Engineer: The target is a phage gp6-like head-tail connector protein from Bacillota.

Target sequence: MLTIEEVKQYLHLDSDAEDDYLRILILLAGEMCENYTRLAMPDELPESYKQAMLVCIGYFFEQRDGTKNGVPSIFYTLLRPYRKAAF

Starting nanobody, numbered sequentially along the chain: EVQLVESGGGLVQAGESLRLSCAASGSISDFGVVGWYRQPPGKQREGVAAIAGGGGTGYAESVKGRFAISKANAKNTVYLQMNSLRPEDTAVYYCKVYLSSGDYWGQGTQVTVSS

Modelled complex:
């Protein structure tokens, strides 16, 4: 699982002032990953899966008012190997 | 300037449902991220559900499958549908919106679930 400490390390944050926001961003990123892959989140995250979550969180963290078109394309590239085929 | 008004809280029996509303006043053409938080008695505030500006949602594990967040942009309102309520869902529920002009909290609405 992705921890708030890992997120803060990625964002170079050294206080608790944004913890509420980061906790809900983790919720959003997790659900977006599961929706794209069509699979429940694995207990042990592959590194590229974790990176996709961090990219998503970082994007939302910087864009507080109206993320209009989703996340950077690298998010999907990082997750594609884990995506369940839709036949 | 944005003011948030939460409504829909109350006292219900376990297994029942409630729908919380968070209505924003002022000129908001589009929400950023909106979160619902709750603070159970004697415990720290925790994140419950979130909805992104583009419509993606996320939920705490303890509420997945029971709660649903949605928004009605034309009404400047975000909803939290809470089904199959349990006594441990008892808390003050807050909405928070995240805008470039600032973060805005609602005043909170009490939800009490009796067994």
């Amino acid at each position: 699982m992705l921890t708030i400490e890992e997120v803060k390390q990625y964002l170079h944050l050294d206080s608790d002032a944004e913890d509420d926001y980061l906790r809900i961003l983790i919720l959003l990123a997790g659900e977006m990953c599961e929706n794209y892959t069509r699979l429940a989140m694995p207990d042990e995250l592959p590194e590229s899966y974790k990176q996709a979550m961090l990219v998503c969180i970082g994007y939302f963290f910087e864009q507080r008012d109206g993320t209009k078109n989703g996340v950077p394309s690298i998010f999907y590239t990082l997750l594609r190997p884990y995506r369940k085929a839709a036949f | 300037e944005v003011q948030l008004v939460e409504s829909g809280g109350g006292l219900v029996q376990a297994g029942e449902s409630l729908r919380l509303s968070c209505a924003a006043s002022g000129s908001i053409s589009d929400f950023g991220v909106v979160g619902w938080y709750r603070q159970p008695p004697g415990k720290q505030r925790e994140g419950v559900a979130a909805i992104a500006g583009g419509g993606g949602t996320g939920y705490a594990e303890s509420v997945k499958g029971r709660f649903a967040i949605s928004k009605a942009n034309a009404k400047n309102t975000v909803y939290l549908q809470m089904n199959s309520l349990r006594p441990e869902d008892t808390a003050v529920y807050y909405c928070k919106v995240y805008l470039s002009s600032g973060d805005y909290w609602g005043q909170g609405t009490q939800v009490t679930v009796s067994s």

Analyst: All structures and binding changes here are computed, not measured in a lab.

Engineer: The binder's Gly58, in CDR2, lightly touches the target's Leu27, Leu28 and Glu31. What would you anticipate from G58S?

Analyst: A large predicted decline, with no reliable docked arrangement. This spot may lack room for even a small side chain, or need a backbone shape that glycine allows.

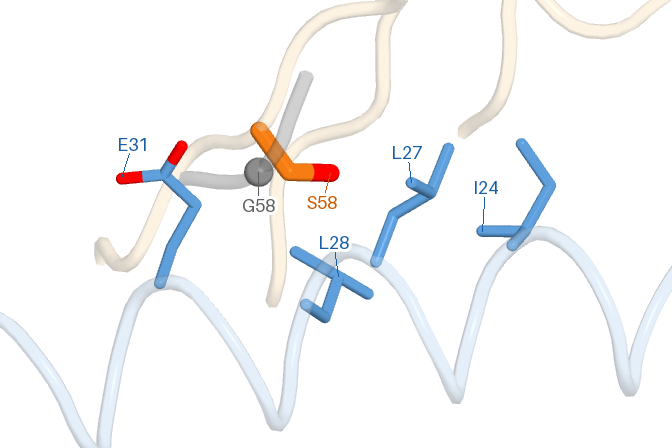
G58S near the target's Ile24, Leu27, Leu28 and Glu31, with the old residue gray, the new one orange and target residues blue. Throughout, dashed lines are the polar contacts of just the one model drawn; the text goes by what most predictions agree on, which may be fewer bonds.

Engineer: In CDR3, Tyr98 rests against the target's Tyr21 and Ile24, and Leu99 grazes its Arg64. Will the target be bound less tightly after Y98D and L99D?

Analyst: Yes, far less tightly in the prediction, and the binder's placement becomes uncertain. Putting a charge against a nonpolar patch is probably costly, though either substitution could be responsible.

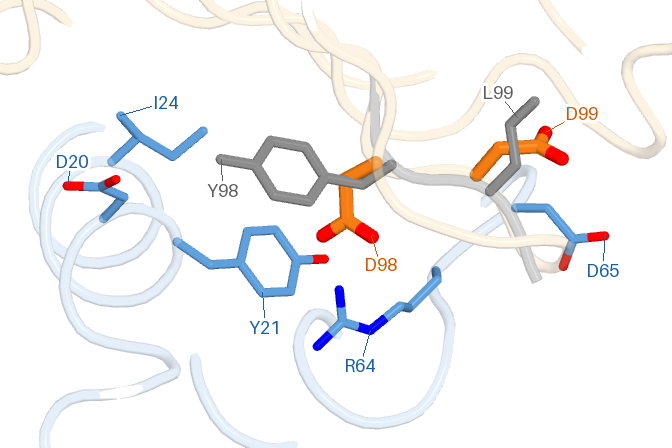
Y98D and L99D, laid onto the earlier design's pose, near the target's Tyr21, Ile24 and Arg64.

Engineer: Tyr59 in CDR2 just reaches the target's Leu27 and Glu31. Does the Y59F variant bind more tightly or more loosely than the running best?

Analyst: Neither; predicted binding is about the same, so the starting design stays. Phe59 lies against Glu31, and the missing hydroxyl apparently contributed little.

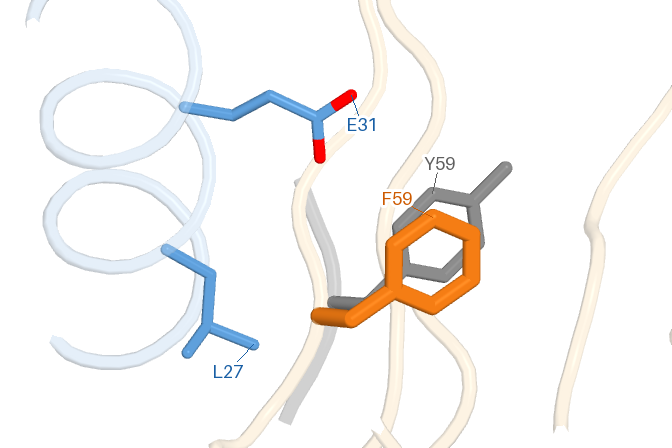
Y59F near the target's Leu27 and Glu31.

Engineer: Gly58 and Tyr59 both skim the target around Leu27 and Glu31. Would G58K with Y59R hurt the binder's grip?

Analyst: Yes, the predicted grip is much weaker, with no dependable pose. Positive charges might seem suited to Glu31, but losing Gly58 could be enough to explain this, as G58S suggests.

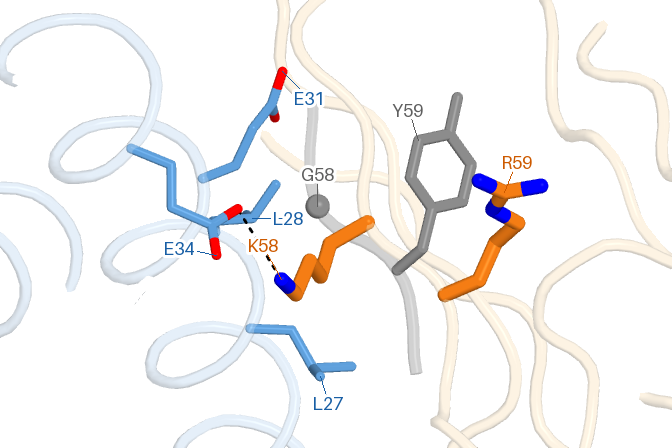
G58K and Y59R near the target's Leu27, Leu28, Glu31 and Glu34.

Engineer: Tyr98 covers the target's Tyr21 and Ile24, while Asp103, also in CDR3, forms a salt bridge with its Arg64. What is the impact of Y98I with D103E?

Analyst: Predicted binding strength falls sharply, and no clear docking emerges. Isoleucine lacks the flat ring, and glutamate's extra length could misplace the charge, but their effects can't be separated.

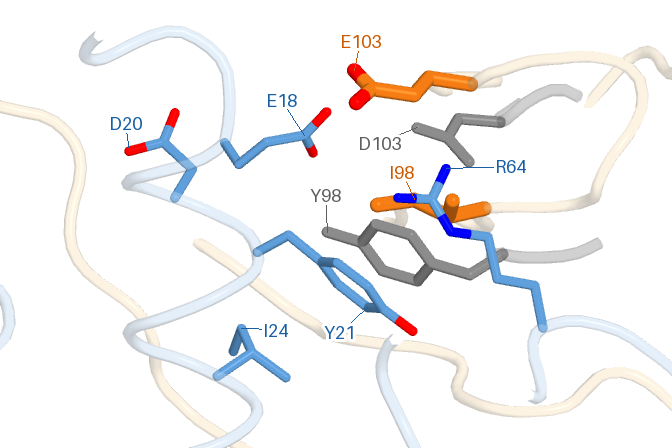
Y98I and D103E near the target's Tyr21, Ile24 and Arg64.

Engineer: Leu99 has only a glancing contact with the target's Arg64. I claim L99T binds better than the running best. Do you agree?

Analyst: I disagree; it is predicted to be about equal and isn't kept. Thr99 grazes Arg64 too, suggesting that leucine's nonpolar bulk adds little here.

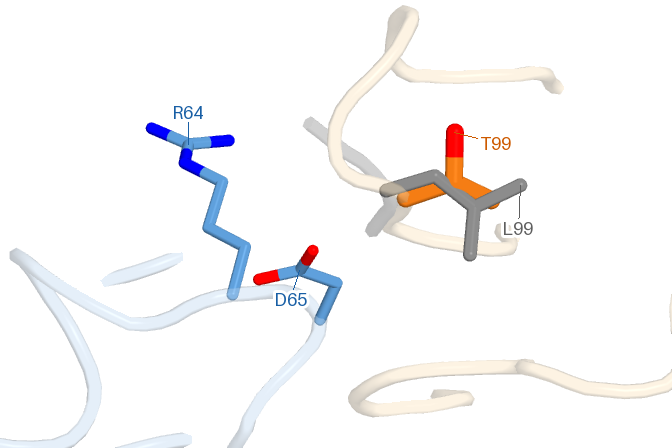
L99T near the target's Arg64 and Asp65.

Engineer: Ala52 in CDR2 sits against the target's Leu28. What would you expect from A52F?

Analyst: A decline in predicted binding, without a trustworthy pose. Phenylalanine suits a leucine neighbor chemically, but the ring is probably too big for the space alanine fills.

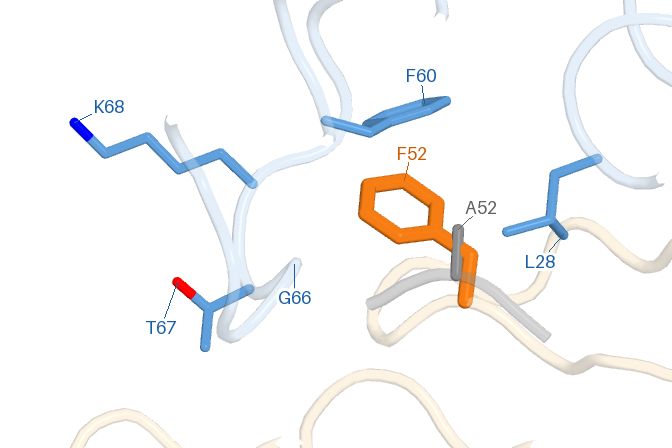
A52F near the target's Leu28, Phe60 and Thr67.

Engineer: Back to Tyr98, lying on the target's Tyr21 and Ile24. Will binding be looser after Y98H?

Analyst: No, it is modelled as about equally tight, so Tyr98 stays. His98 keeps the Tyr21 contact but loses Ile24, while the backbone of the binder's Ser100 gains a hydrogen bond to the target's Asp65. A flat ring may be what this position needs.

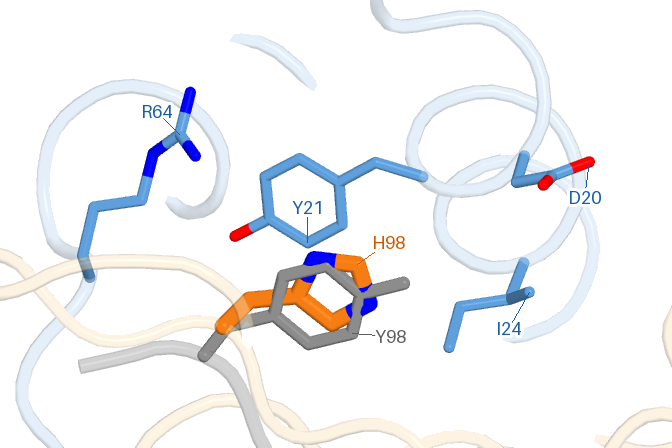
Y98H near the target's Tyr21 and Ile24.

Engineer: With Leu99 only brushing the target's Arg64, is the L99V variant tighter or looser than the running best?

Analyst: Neither, by prediction, and the starting design still stands. Valine makes the same faint contact, which fits a peripheral position that tolerates smaller uncharged residues.

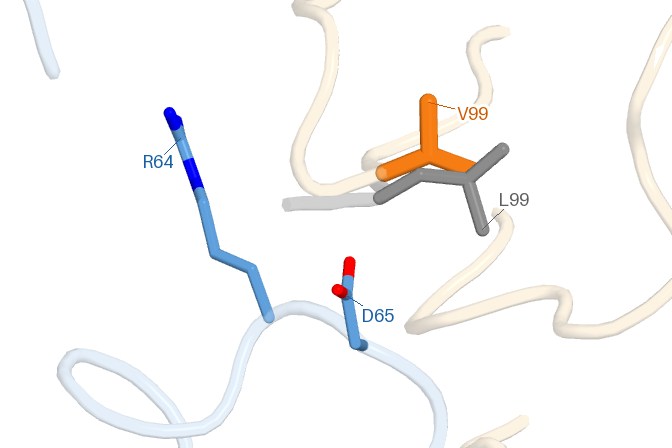
L99V near the target's Arg64 and Asp65.

Engineer: Gly53 in CDR2 makes slight contact with the target's Thr67. Would G53N hurt the grip?

Analyst: No, it improves predicted binding and becomes the running best. Asn53 itself only grazes the target's Gly66. In CDR1, however, Asp30 and Gly32 gain backbone-to-backbone hydrogen bonds with the target's Gly66 and Arg64, respectively, and Val33 meets its Phe60. The binder's Val33 and Ala50 lose Leu28, and its Arg45 loses a salt bridge to Asp20. The benefit seems indirect, with CDR1 settling against the target's loop.

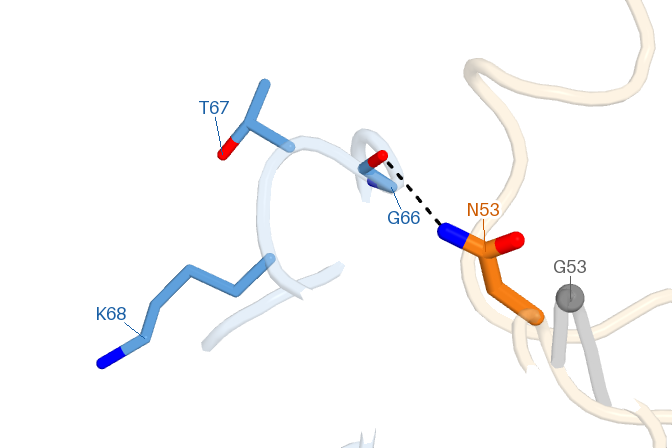
G53N near the target's Gly66, Thr67 and Lys68.

Engineer: In this design, Tyr59 leans on the target's Glu31. What does Y59N do to binding strength?

Analyst: Predicted strength increases, so Y59N joins G53N in the running best. Asn59 hydrogen-bonds to Glu31 through both backbone and side chain, and the binder's Asp103 no longer sits near the like-charged target Glu18. A short hydrogen-bond donor probably suits the glutamate better than either aromatic ring.

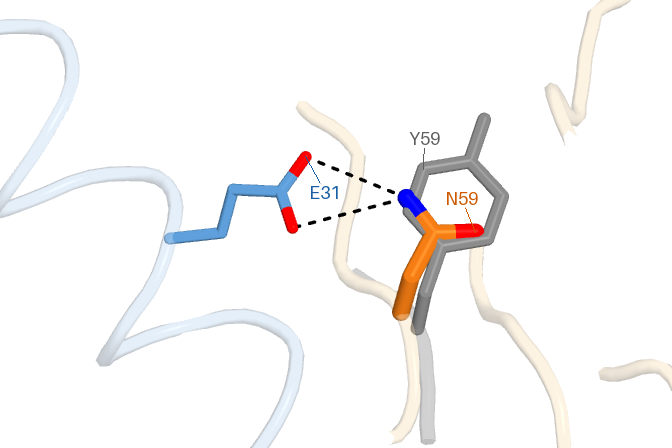
Y59N beside the target's Glu31.

Engineer: Phe31 in the binder's CDR1 skims the target's Arg64, Asp65 and Gly66. Suppose I say F31L beats the running best?

Analyst: I disagree; it is predicted to bind worse. Leu31 brushes only Gly66, the backbone bonds from Asp30 and Gly32 disappear, and Asp103 approaches the target's Glu18 again. Restoring the Arg45 salt bridge and adding Val33 contact with the target's Leu25 doesn't compensate. The phenylalanine may hold CDR1 in shape.

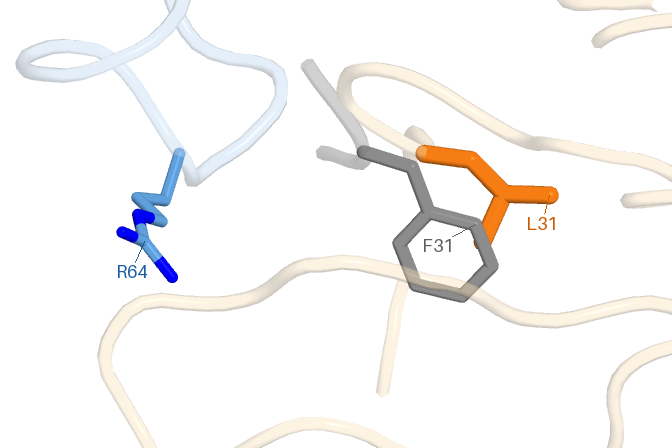
F31L near the target's Arg64.

Engineer: Ser29 in CDR1 and Asn53 both lightly touch the target's Gly66. What would you anticipate from S29P with N53T?

Analyst: A predicted decline. Pro29 grazes the target's Asp65, and Thr53 has no lasting target contact. The binder's Asp103 bridges to Arg64 but also nears Glu18. Proline might constrain CDR1, or threonine might undo asparagine's benefit; the contacts don't settle which.

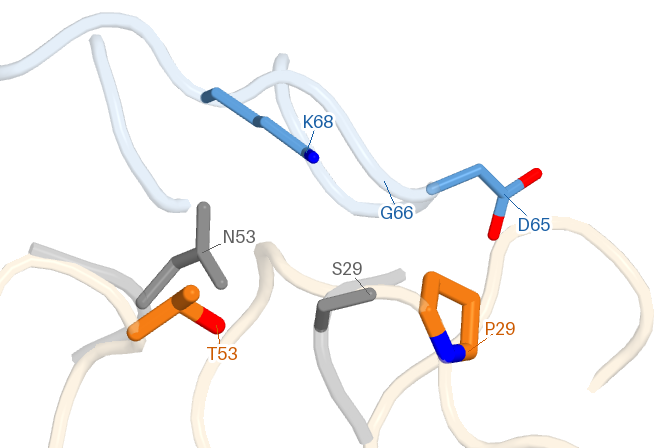
S29P and N53T near the target's Asp65, Gly66 and Lys68.

Engineer: Gly35 in CDR1 hardly reaches the target's Ile24, and Thr57 in CDR2 skims its Leu28, Glu31 and Met32. Will binding be looser after G35I and T57Y?

Analyst: No, it is predicted to be tighter, and both enter the running best. Ile35 nestles against the target's Tyr21 and Ile24, while Tyr57 lies on Glu31 and hydrogen-bonds to Asn35. The binder's Val33 trades Tyr21 for Leu28, and its Tyr37 and Ala50 lose packing on Asp20 and Ile24, respectively. Both larger side chains plausibly fill unused space, though neither can be credited alone.

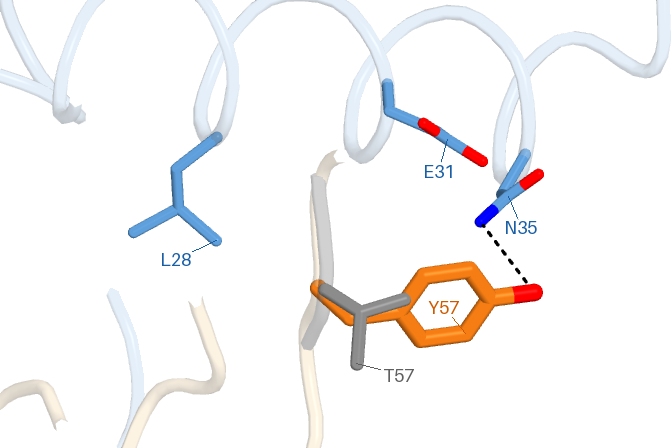
T57Y near the target's Leu28, Glu31 and Asn35.

Engineer: Ser100 in CDR3 hydrogen-bonds to the target's Asp65 through backbone and side chain. Is the S100E variant tighter or looser than the running best?

Analyst: Looser, in the prediction. Glu100 keeps the backbone bond and presses against Asp65, but replaces serine's side-chain bond with a nearby negative charge. Repulsion is the likely cost.

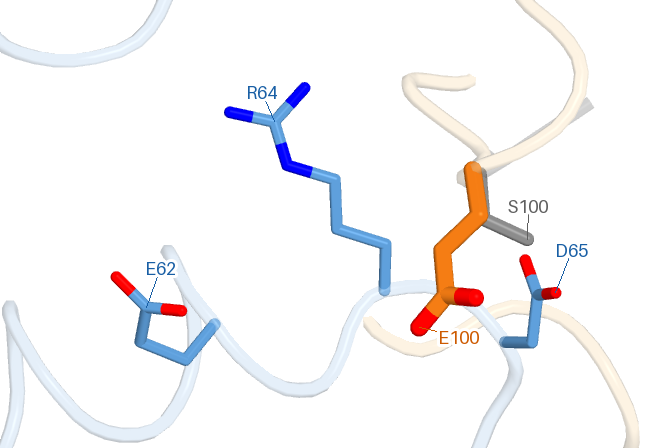
S100E near the target's Glu62, Arg64 and Asp65.

Engineer: Gly58 brushes the target's Leu27, Leu28 and Glu31, and Asn59 hydrogen-bonds to that glutamate. Would G58R with N59H hurt the grip?

Analyst: Yes, predicted binding weakens greatly, and the pose is no longer reliable. Histidine may disrupt the Glu31 bonds, but every variant replacing Gly58 fares this poorly, making that position the stronger suspect.

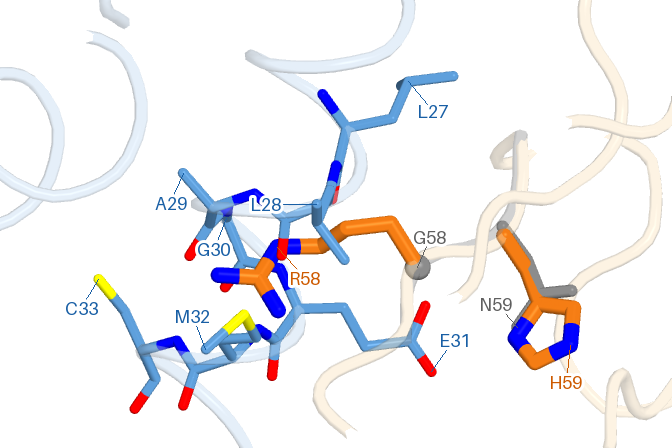
G58R and N59H, laid onto the earlier design's pose, near the target's Leu27, Leu28 and Glu31.

Engineer: Which design is best overall?

Analyst: The one carrying G35I, G53N, T57Y and Y59N. It is predicted to bind far better than the start, with a confidently modelled interface.

Final sequence: EVQLVESGGGLVQAGESLRLSCAASGSISDFGVVIWYRQPPGKQREGVAAIANGGGYGNAESVKGRFAISKANAKNTVYLQMNSLRPEDTAVYYCKVYLSSGDYWGQGTQVTVSS

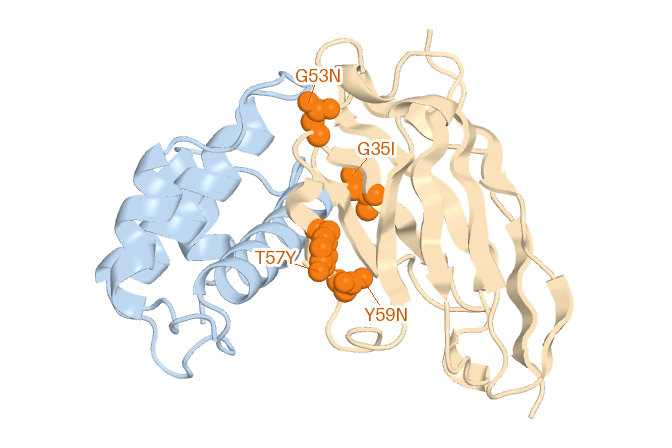
The final complex, with the target pale blue, the binder pale orange and side chains that differ from the start as orange spheres.

Engineer: What does this target want from a binder?

Analyst: The predictions favor nonpolar cover for the target's Tyr21, Ile24, Leu28 and Phe60, supplied by the binder's Val33, Ile35, Tyr37, a small Ala52 and a ring at position 98.

Around that patch, they favor polar partners. The binder's Asn59 bonds to the target's Glu31, Tyr57 to Asn35, and framework Tyr37 to the Asp20 backbone, while framework Lys64 pairs with Glu34. The target's loop takes hydrogen bonds from the binder's Gly32 backbone at Arg64, Ser100 at Asp65 and, in the final design, Asn53 at the Thr67 backbone.

They also favor keeping the binder's Gly58 and Phe31 despite their faint contacts, while position 99 accepts valine or threonine. They disfavor bulk at position 52 and a negative charge at position 100, facing the target's Asp65.